# Nanobody variants against a CENP-V/GFA domain-containing protein

The target is a CENP-V/GFA domain-containing protein from Gammaproteobacteria.

Target sequence: MELSCHCGNVKITVAHSPEALTSCNCSTCNRYGSLWGYYTPNQVQLSFITDIAGTSVPATKAYRWGEEYIEFHHCQSCGCLTHYVTTDKVPDAKYGINFRMAPITKMKDIKVRHFDGADSWKYLD

Starting nanobody, numbered sequentially rather than by an antibody scheme: QLQLVESGGGLVQAGGSMRLSCAASRNLREVPMGWHRQAPGKQRELVAKIFKRSTDYADSVKGRFTISRDNTKNTVYLQMNSLKVEDTAVYYCAAEFYPFPSDYWGQGTQVTVSS

The two are predicted to dock like this:
């Protein structure tokens, strides 16, 4: 399955469609409105289409908060939140892919589960 | 970089009590923590988890086991009372950085409940 930011500069290929997406209510995820699919690094391929003549600008910008266990990545051009990745503070590398970047037609077959990351740390449905 | 070390396991008679400890190599105050167990020939199962003030337990241990956390010692505990033979397993401590089964936990501590 292929996902992209709005401008197309950040493209993501995942090895398989998720059985369900996670909508987390923690402070950060609630503000982002993100829908997470979880992957290991070997299940995710990131590619960047950077046609910026004369610049050395990274395709995404990272944001870290709190204990900095993960960092969130945004397309530098259109601002879309595309994914997060675990930092070196976490033993195993993991990706959270924001399925808001998926084609809308692909989304109707994937259920969304609500996770209480703010308080109980469990799915509510 | 993170290290989790379980201790406190051993042999105990049915009806007895035991407390397991999980020492973390760094402060995990805001990290959900859990205890899992794996009996011989069975899949690993969640036993108890703690996040902030919220706790949750497997049905098979509710009322007998209590998970707690001491953030000043970077340690999570599992108090096990009224132990049964079927509680015999290797018990693992895990840190849950995201809402799916942890791929990282300690080496485990054996709990054996004799009749």
């Amino acid at each position: 399955m292929e996902l992209s930011c709005h401008c197309g500069n950040v493209k993501i290929t995942v090895a398989h469609s998720p059985e369900a997406l996670t909508s987390c209510n923690c402070s950060t995820c609630n503000r982002y409105g993100s829908l997470w699919g979880y992957y290991t690094p070997n299940q995710v391929q990131l590619s960047f289409i950077t046609d910026i003549a004369g610049t050395s600008v990274p395709a995404t910008k990272a944001y870290r908060w709190g204990e900095e266990y993960i960092e969130f990545h945004h397309c530098q051009s259109c601002g879309c939140l595309t994914h997060y990745v675990t930092t070196d503070k976490v033993p195993d590398a993991k990706y959270g892919i924001n399925f808001r970047m998926a084609p809308i037609t692909k989304m109707k077959d994937i259920k969304v589960r609500h996770f209480d990351g703010a308080d109980s740390w469990k799915y509510l449905d | 970089q993170l290290q989790l070390v379980e201790s406190g396991g051993g042999l105990v008679q049915a009806g007895g009590s035991m407390r397991l400890s999980c020492a973390a190599s760094r402060n995990l105050r805001e990290v959900p923590m859990g205890w899992h167990r794996q009996a011989p020939g069975k899949q690993r199962e969640l036993v108890a988890k703690i996040f902030k003030r919220s706790t949750d337990y497997a049905d098979s241990v509710k009322g007998r086991f209590t998970i707690s956390r001491d953030n000043t010692k970077n340690t999570v505990y599992l108090q096990m009372n009224s132990l049964k033979v079927e509680d015999t397993a290797v018990y693992y401590c895990a840190a849950e950085f995201y809402p799916f089964p942890s791929d990282y936990w300690g080496q485990g501590t054996q709990v054996t409940v004799s009749s």

All structures and outcomes here come from computation, and none has been measured in an experiment.

## F97L

F97L leaves the nanobody a stronger predicted binder. This CDR3 position rests against target Y69 and V90 with either side chain, but with leucine the binder's N-terminal Q1 also settles onto target K89 and V90, hydrogen bonding to the V90 backbone. A smaller hydrophobic residue may keep the patch covered while letting its neighbors come closer. This design becomes the current lead.

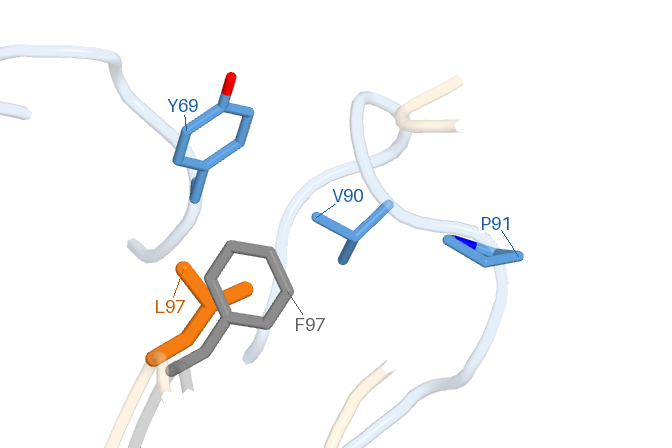
F97L, with the old side chain in gray, the new one in orange and target Y69, V90 and P91 in blue. Each close-up shows one of several predicted models, with close polar atoms joined by dashes; the text follows the consensus of the predictions, so the two can differ.

## F100D

The F100D variant's modelled engagement with the target likely remains steady. In CDR3, phenylalanine lies against target Y38, whereas aspartate only grazes target Y38 and Y123. Binder D103 gains contact with target K94, and binder Q1 lets go of target V90. The ring seems dispensable in this background, but the change is not kept.

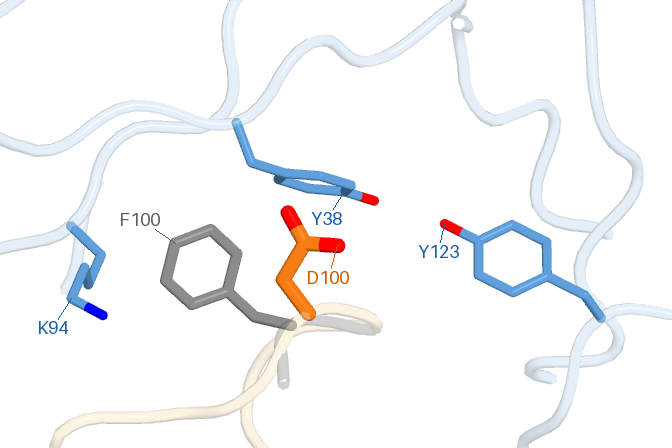
F100D beside target Y38, K94 and Y123.

## Y98T

Y98T is predicted to leave binding unchanged. The CDR3 tyrosine reaches target Y84, T86 and K94, while the shorter threonine meets target Y38 instead. Binder D56 also stops packing against target K122. The two arrangements appear to be worth about the same, and the current lead keeps its tyrosine.

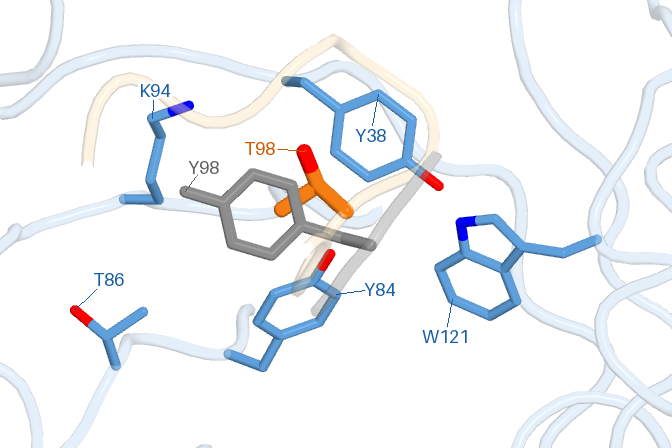
Y98T among target Y38, Y84, T86, K94 and W121.

## R26F

For this binder, R26F is computed to be neutral. The CDR1 arginine leans on target Y69 and K89, placing two positive charges close together. Phenylalanine removes that repulsion but only brushes target Y69. CDR3 picks up contacts with target I70, Y84 and V90, while binder Q1 loses its hold on target K89 and V90. The gains and losses plausibly cancel, and R26 stays.

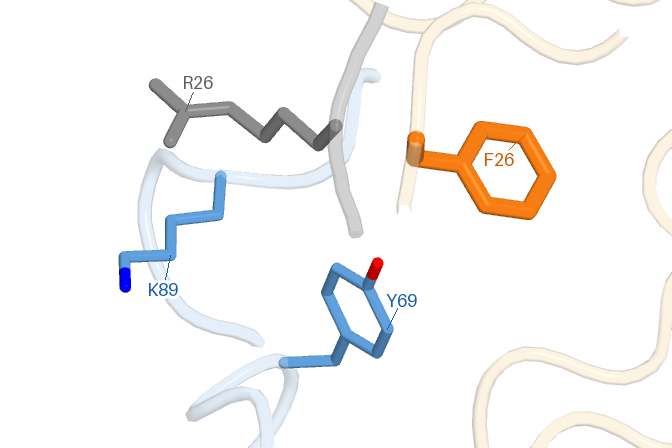
R26F next to target Y69 and K89.

## Y104R

The Y104R variant is expected to keep the affinity of the current lead. At the end of CDR3, tyrosine covers target V90, P91 and D92 and hydrogen bonds to the D92 backbone. Arginine retains only the packing on P91 and D92, with no salt bridge despite their opposite charges at D92 and its own tip. Binder L2 gains contact with target Y69, and binder Q1 loses its hydrogen bond to target V90. The change is set aside.

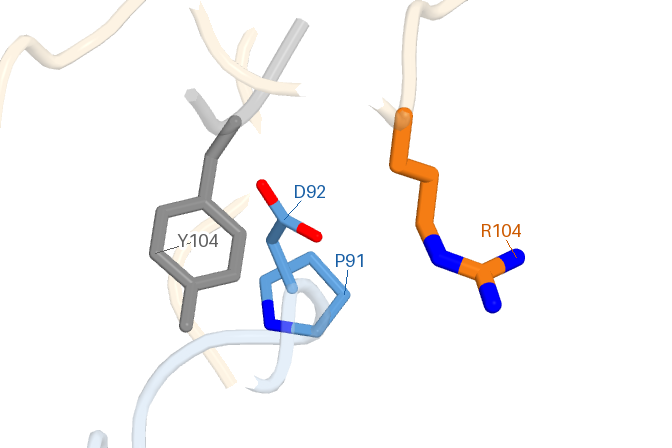
Y104R near target P91 and D92, with the old binder laid onto the new pose.

## K49Y

K49Y leaves the nanobody a weaker predicted binder. The CDR2 lysine donates a hydrogen bond to the backbone of target W121. Tyrosine packs against that tryptophan and bonds to the target S120 backbone instead, while binder S54 gains a bond to the target D119 backbone. Lysine's flexible, charged tip may suit the W121 carbonyl in a way these new contacts cannot replace. K49 is retained.

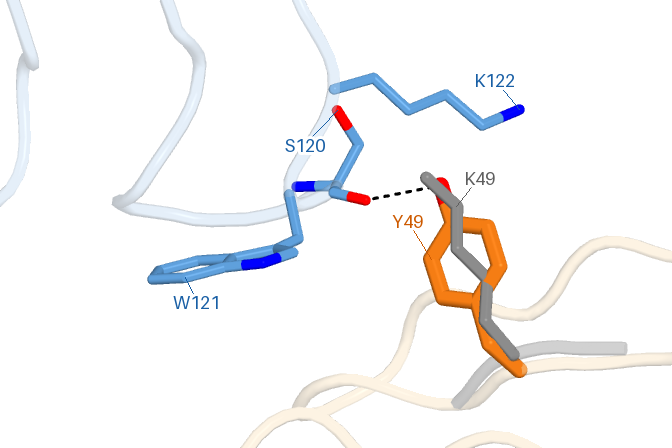
K49Y alongside target S120, W121 and K122.

## N27H

The N27H variant's engagement with the target is predicted to hold steady. This CDR1 residue hydrogen bonds to target Y69 through its own backbone, and the bond survives the swap. Packing against target E67 disappears, while binder L2 gains contact with target Y69. The side chain seems to matter little, and the current lead is unchanged.

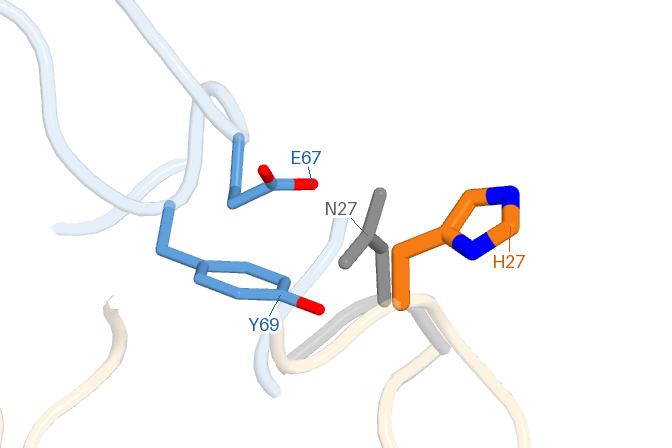
N27H with target E67 and Y69.

## F51V, S54Y and F100S

Together, F51V, S54Y and F100S are predicted to weaken binding. In CDR2, F51 spans target G117, D119 and W121, but valine reaches only W121. Binder position 54, previously in faint contact, now packs against target S120 and hydrogen bonds to target K122. In CDR3, S100 gives up most of the contact with target Y38.

Since removing the F100 ring was tolerated earlier, F51V is a reasonable suspect, though this design cannot separate the changes. None is carried forward.

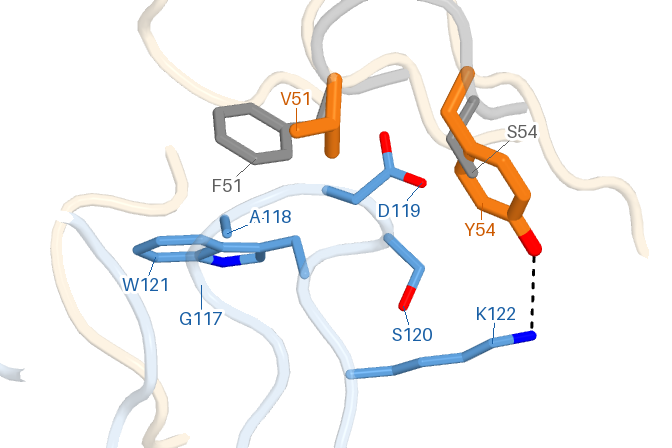
F51V and S54Y against the target stretch from G117 to K122.

## D56E, L97A and S102D

For this binder, combining D56E, L97A and S102D severely hinders predicted binding. In the current lead, CDR2 residue D56 forms a salt bridge with target K122. In CDR3, L97 sits against target Y69 and V90, and S102 skims target K94.

The variant cannot be placed reliably on the target, so there are no new contacts to interpret. Trimming leucine to alanine could cost hydrophobic packing, but that remains a guess. The current lead stands.

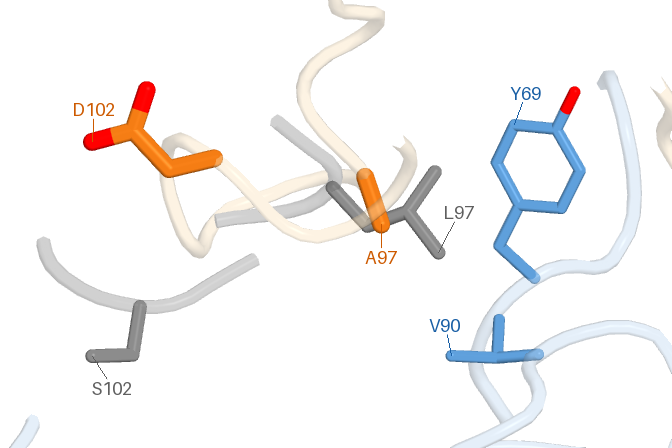
L97A and S102D, shown with target Y69 and V90.

## V31F, P32A and E96Q

The variant with V31F, P32A and E96Q is expected to gain affinity. In CDR1, position 31 still contacts target Y69, now with an aromatic ring, and position 32 still contacts target W121. In CDR3, Q96 adds a hydrogen bond to target W121, against which E96 only packed in the F97L design. Nearby, binder R26 bonds to the target K89 backbone, and binder E30 meets target G66 and bonds to the target E67 backbone.

A broader face against the tyrosine, a less constrained loop and a neutral amide beside the tryptophan could each contribute. All three changes enter the current lead together.

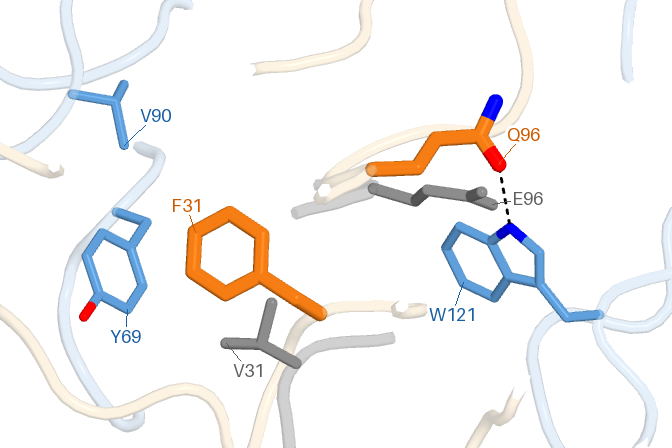
V31F and E96Q with target Y69, V90 and W121.

## Y98T with F31, A32 and Q96 present

Y98T now leaves the nanobody a stronger predicted binder. Tyrosine lies against target Y38, Y84 and K94, whereas threonine both packs against Y84 and hydrogen bonds to it. Binder F100 gains contact with target Y39 and K94, and binder P101 with target Y38, although binder D56 and S102 lose packing on target K122 and K94, respectively.

The same change was neutral earlier, when it made no bond to target Y84. The intervening changes may position CDR3 so that a short hydroxyl side chain becomes useful. T98 joins the current lead.

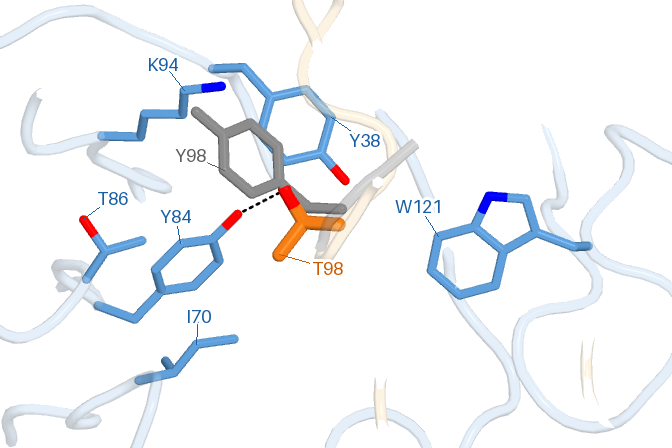
Y98T surrounded by target Y38, I70, Y84, T86, K94 and W121.

## A32L

The A32L variant's modelled engagement with the target likely fades. Both CDR1 side chains touch target W121, but with leucine, binder K49 loses its bond to that residue's backbone. Binder T98 also loses its bond to target Y84, and binder P99 comes off target Y123. The extra bulk probably nudges the surfaces apart, so A32 stays.

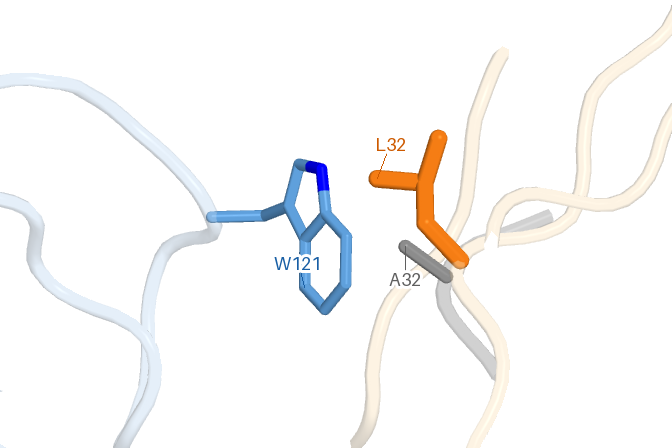
A32L against target W121.

## E30Q

E30Q is predicted to make no appreciable difference to binding. Either CDR1 residue packs against target E67 and hydrogen bonds to its backbone, and glutamine also touches target Y69. Removing a negative charge beside a glutamate might sound helpful, but the interaction here appears indifferent to that charge. The current lead keeps E30.

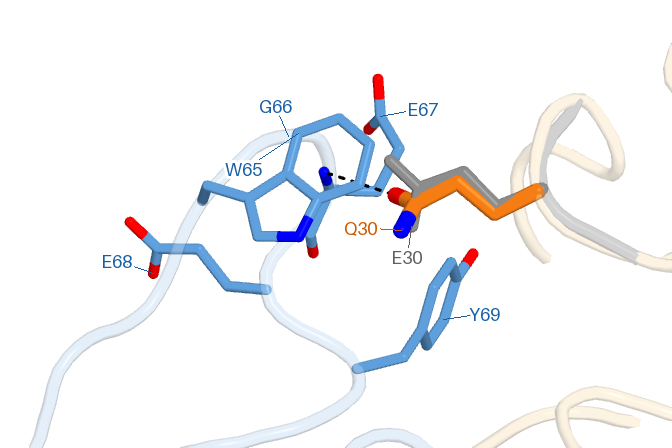
E30Q along the target loop from W65 to Y69.

## R26N, F51S and D56A

For this binder, R26N, F51S and D56A together hinder computed binding. In CDR1, N26 keeps contact with target Y69 but loses target K89. In CDR2, S51 trades broad packing on target G117, D119 and W121 for a bond to the D119 backbone, and A56 cannot form the salt bridge to target K122.

The hydrogen bonds from binder K52 to target A118 and from binder T98 to target Y84 also vanish. No single change can be blamed, and none is kept.

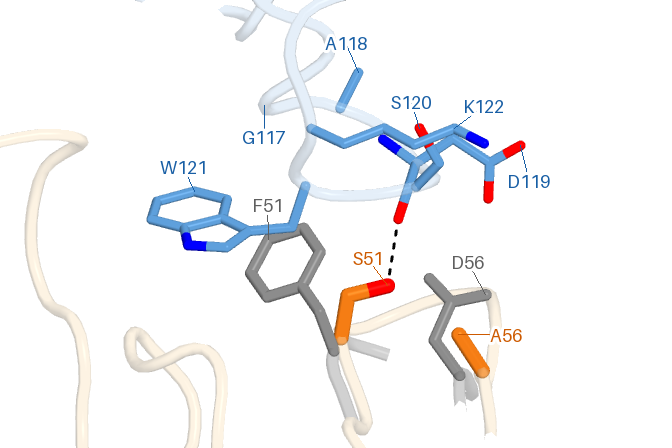
F51S and D56A facing target residues G117 through K122.

## F51R

The F51R variant is expected to lose affinity. Arginine still reaches target W121 but no longer covers target G117 and D119, and it forms no salt bridge with the aspartate. Binder K49 and Q96 lose their hydrogen bonds to target W121, as does binder K52 to target A118.

This single change suggests that the flat ring seats CDR2 on the target loop and supports the surrounding bonds, which fits the designs containing valine or serine here. F51 remains.

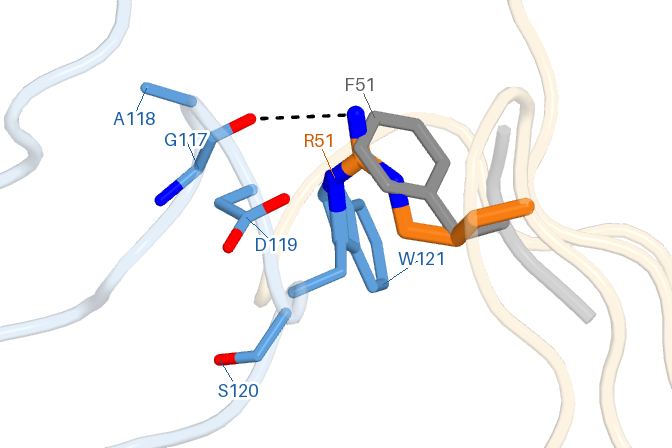
F51R beside target residues G117 through W121.

## K52F

K52F leaves the nanobody a weaker binder in the prediction. The CDR2 lysine hydrogen bonds to the target A118 backbone, while phenylalanine has no side-chain donor and hardly reaches it. Binder S54 and D56 gain contacts nearby, but CDR3 loses interactions with target Y38, Y84 and K94. As at binder position 49, a lysine reaching the target backbone seems more useful than an aromatic ring. The change is dropped.

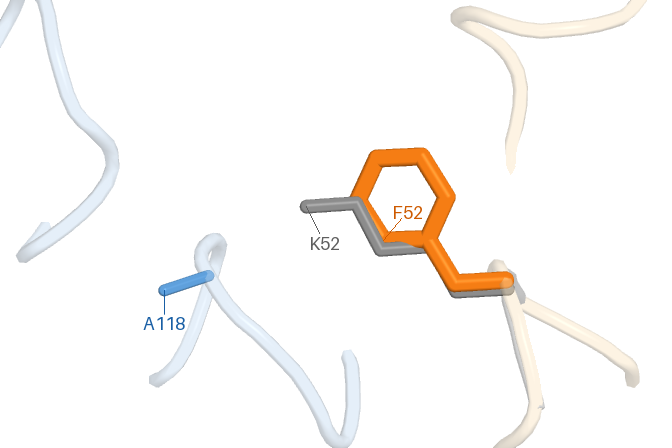
K52F near target A118.

## F31V, L97F and P101G

With F31V, L97F and P101G, predicted engagement with the target fades sharply. Binder V31 still touches target Y69, and binder F97 contacts target Y69 and V90 where leucine contacted Y69 and I70. In CDR3, G101 loses proline's packing on target Y38, and the binder's N-terminus loses packing on target K89 and V90.

That N-terminal loss mirrors the gain seen with F97L, so position 97 plausibly contributes. A smaller residue 31 and a more flexible CDR3 may add to the cost. The current lead is unchanged.

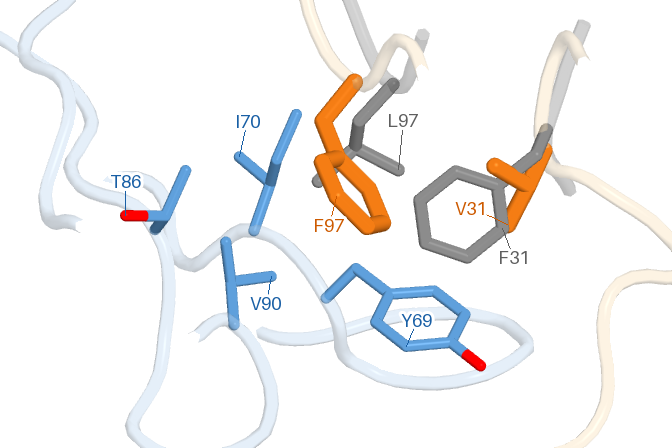
L97F and F31V with target Y69, I70, T86 and V90.

## F31H

F31H is predicted to weaken binding. Histidine keeps the contact with target Y69 and adds a hydrogen bond to target E67. However, binder R29 loses its salt bridge to that glutamate, binder E30 loses its bond to the same residue's backbone, and binder R26 loses its bond to target K89. New contacts from binder L28, L97 and Y104 apparently do not compensate. A polar ring may rearrange a CDR1 network that phenylalanine supports, so F31 stays.

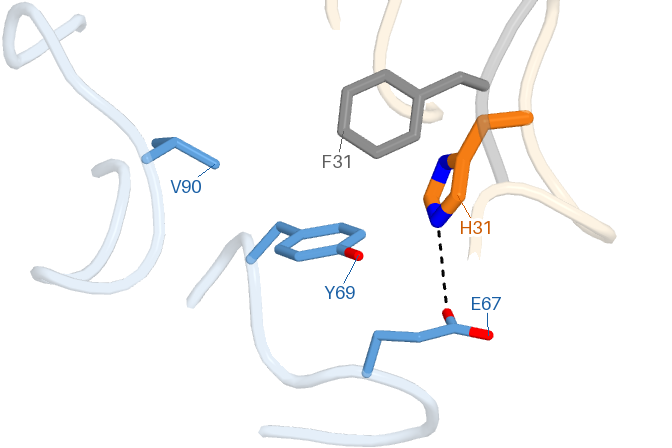
F31H among target E67, Y69 and V90.

## What the predictions favor

The best design overall carries V31F, P32A, E96Q, F97L and Y98T. It is predicted to bind far better than the starting nanobody, with a confidently modelled interface.

Final sequence: QLQLVESGGGLVQAGGSMRLSCAASRNLREFAMGWHRQAPGKQRELVAKIFKRSTDYADSVKGRFTISRDNTKNTVYLQMNSLKVEDTAVYYCAAQLTPFPSDYWGQGTQVTVSS

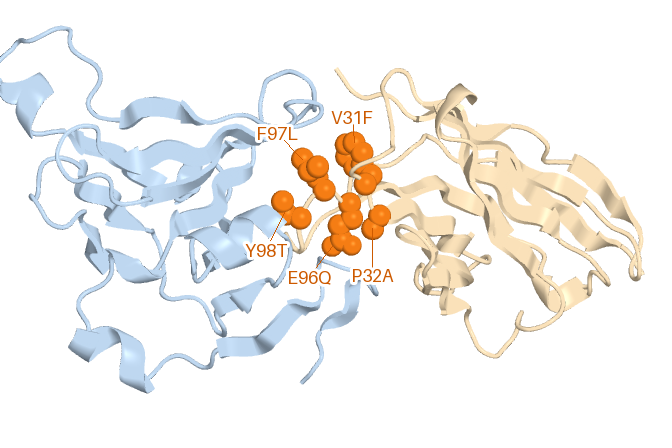
The whole final complex, with the target in pale blue, the binder in pale orange and side chains that differ from the start as orange spheres.

Around target W121 and the loop before it, the predictions favor a binder with phenylalanine at 51, a small residue at 32, and lysines at 49 and 52 that bond to the target backbone. Binder Q96 bonds to target W121 and binder D56 pairs with target K122, though neither position is tested alone.

At target Y69, they favor a nonpolar ring at binder position 31 and leucine at 97. Near target Y38 and Y84, they favor a short hydrogen-bonding threonine at binder position 98, with P99, F100 and P101 packing alongside. The threonine's advantage appears only with F31, A32 and Q96 present.

Binder positions 26, 27, 30, 100 and 104 each tolerate the single change tried, without predicted gain. The changes to avoid are extra bulk at 32, histidine at 31, a return to phenylalanine at 97, loss of the ring at 51, and aromatic replacements for the lysines at 49 and 52.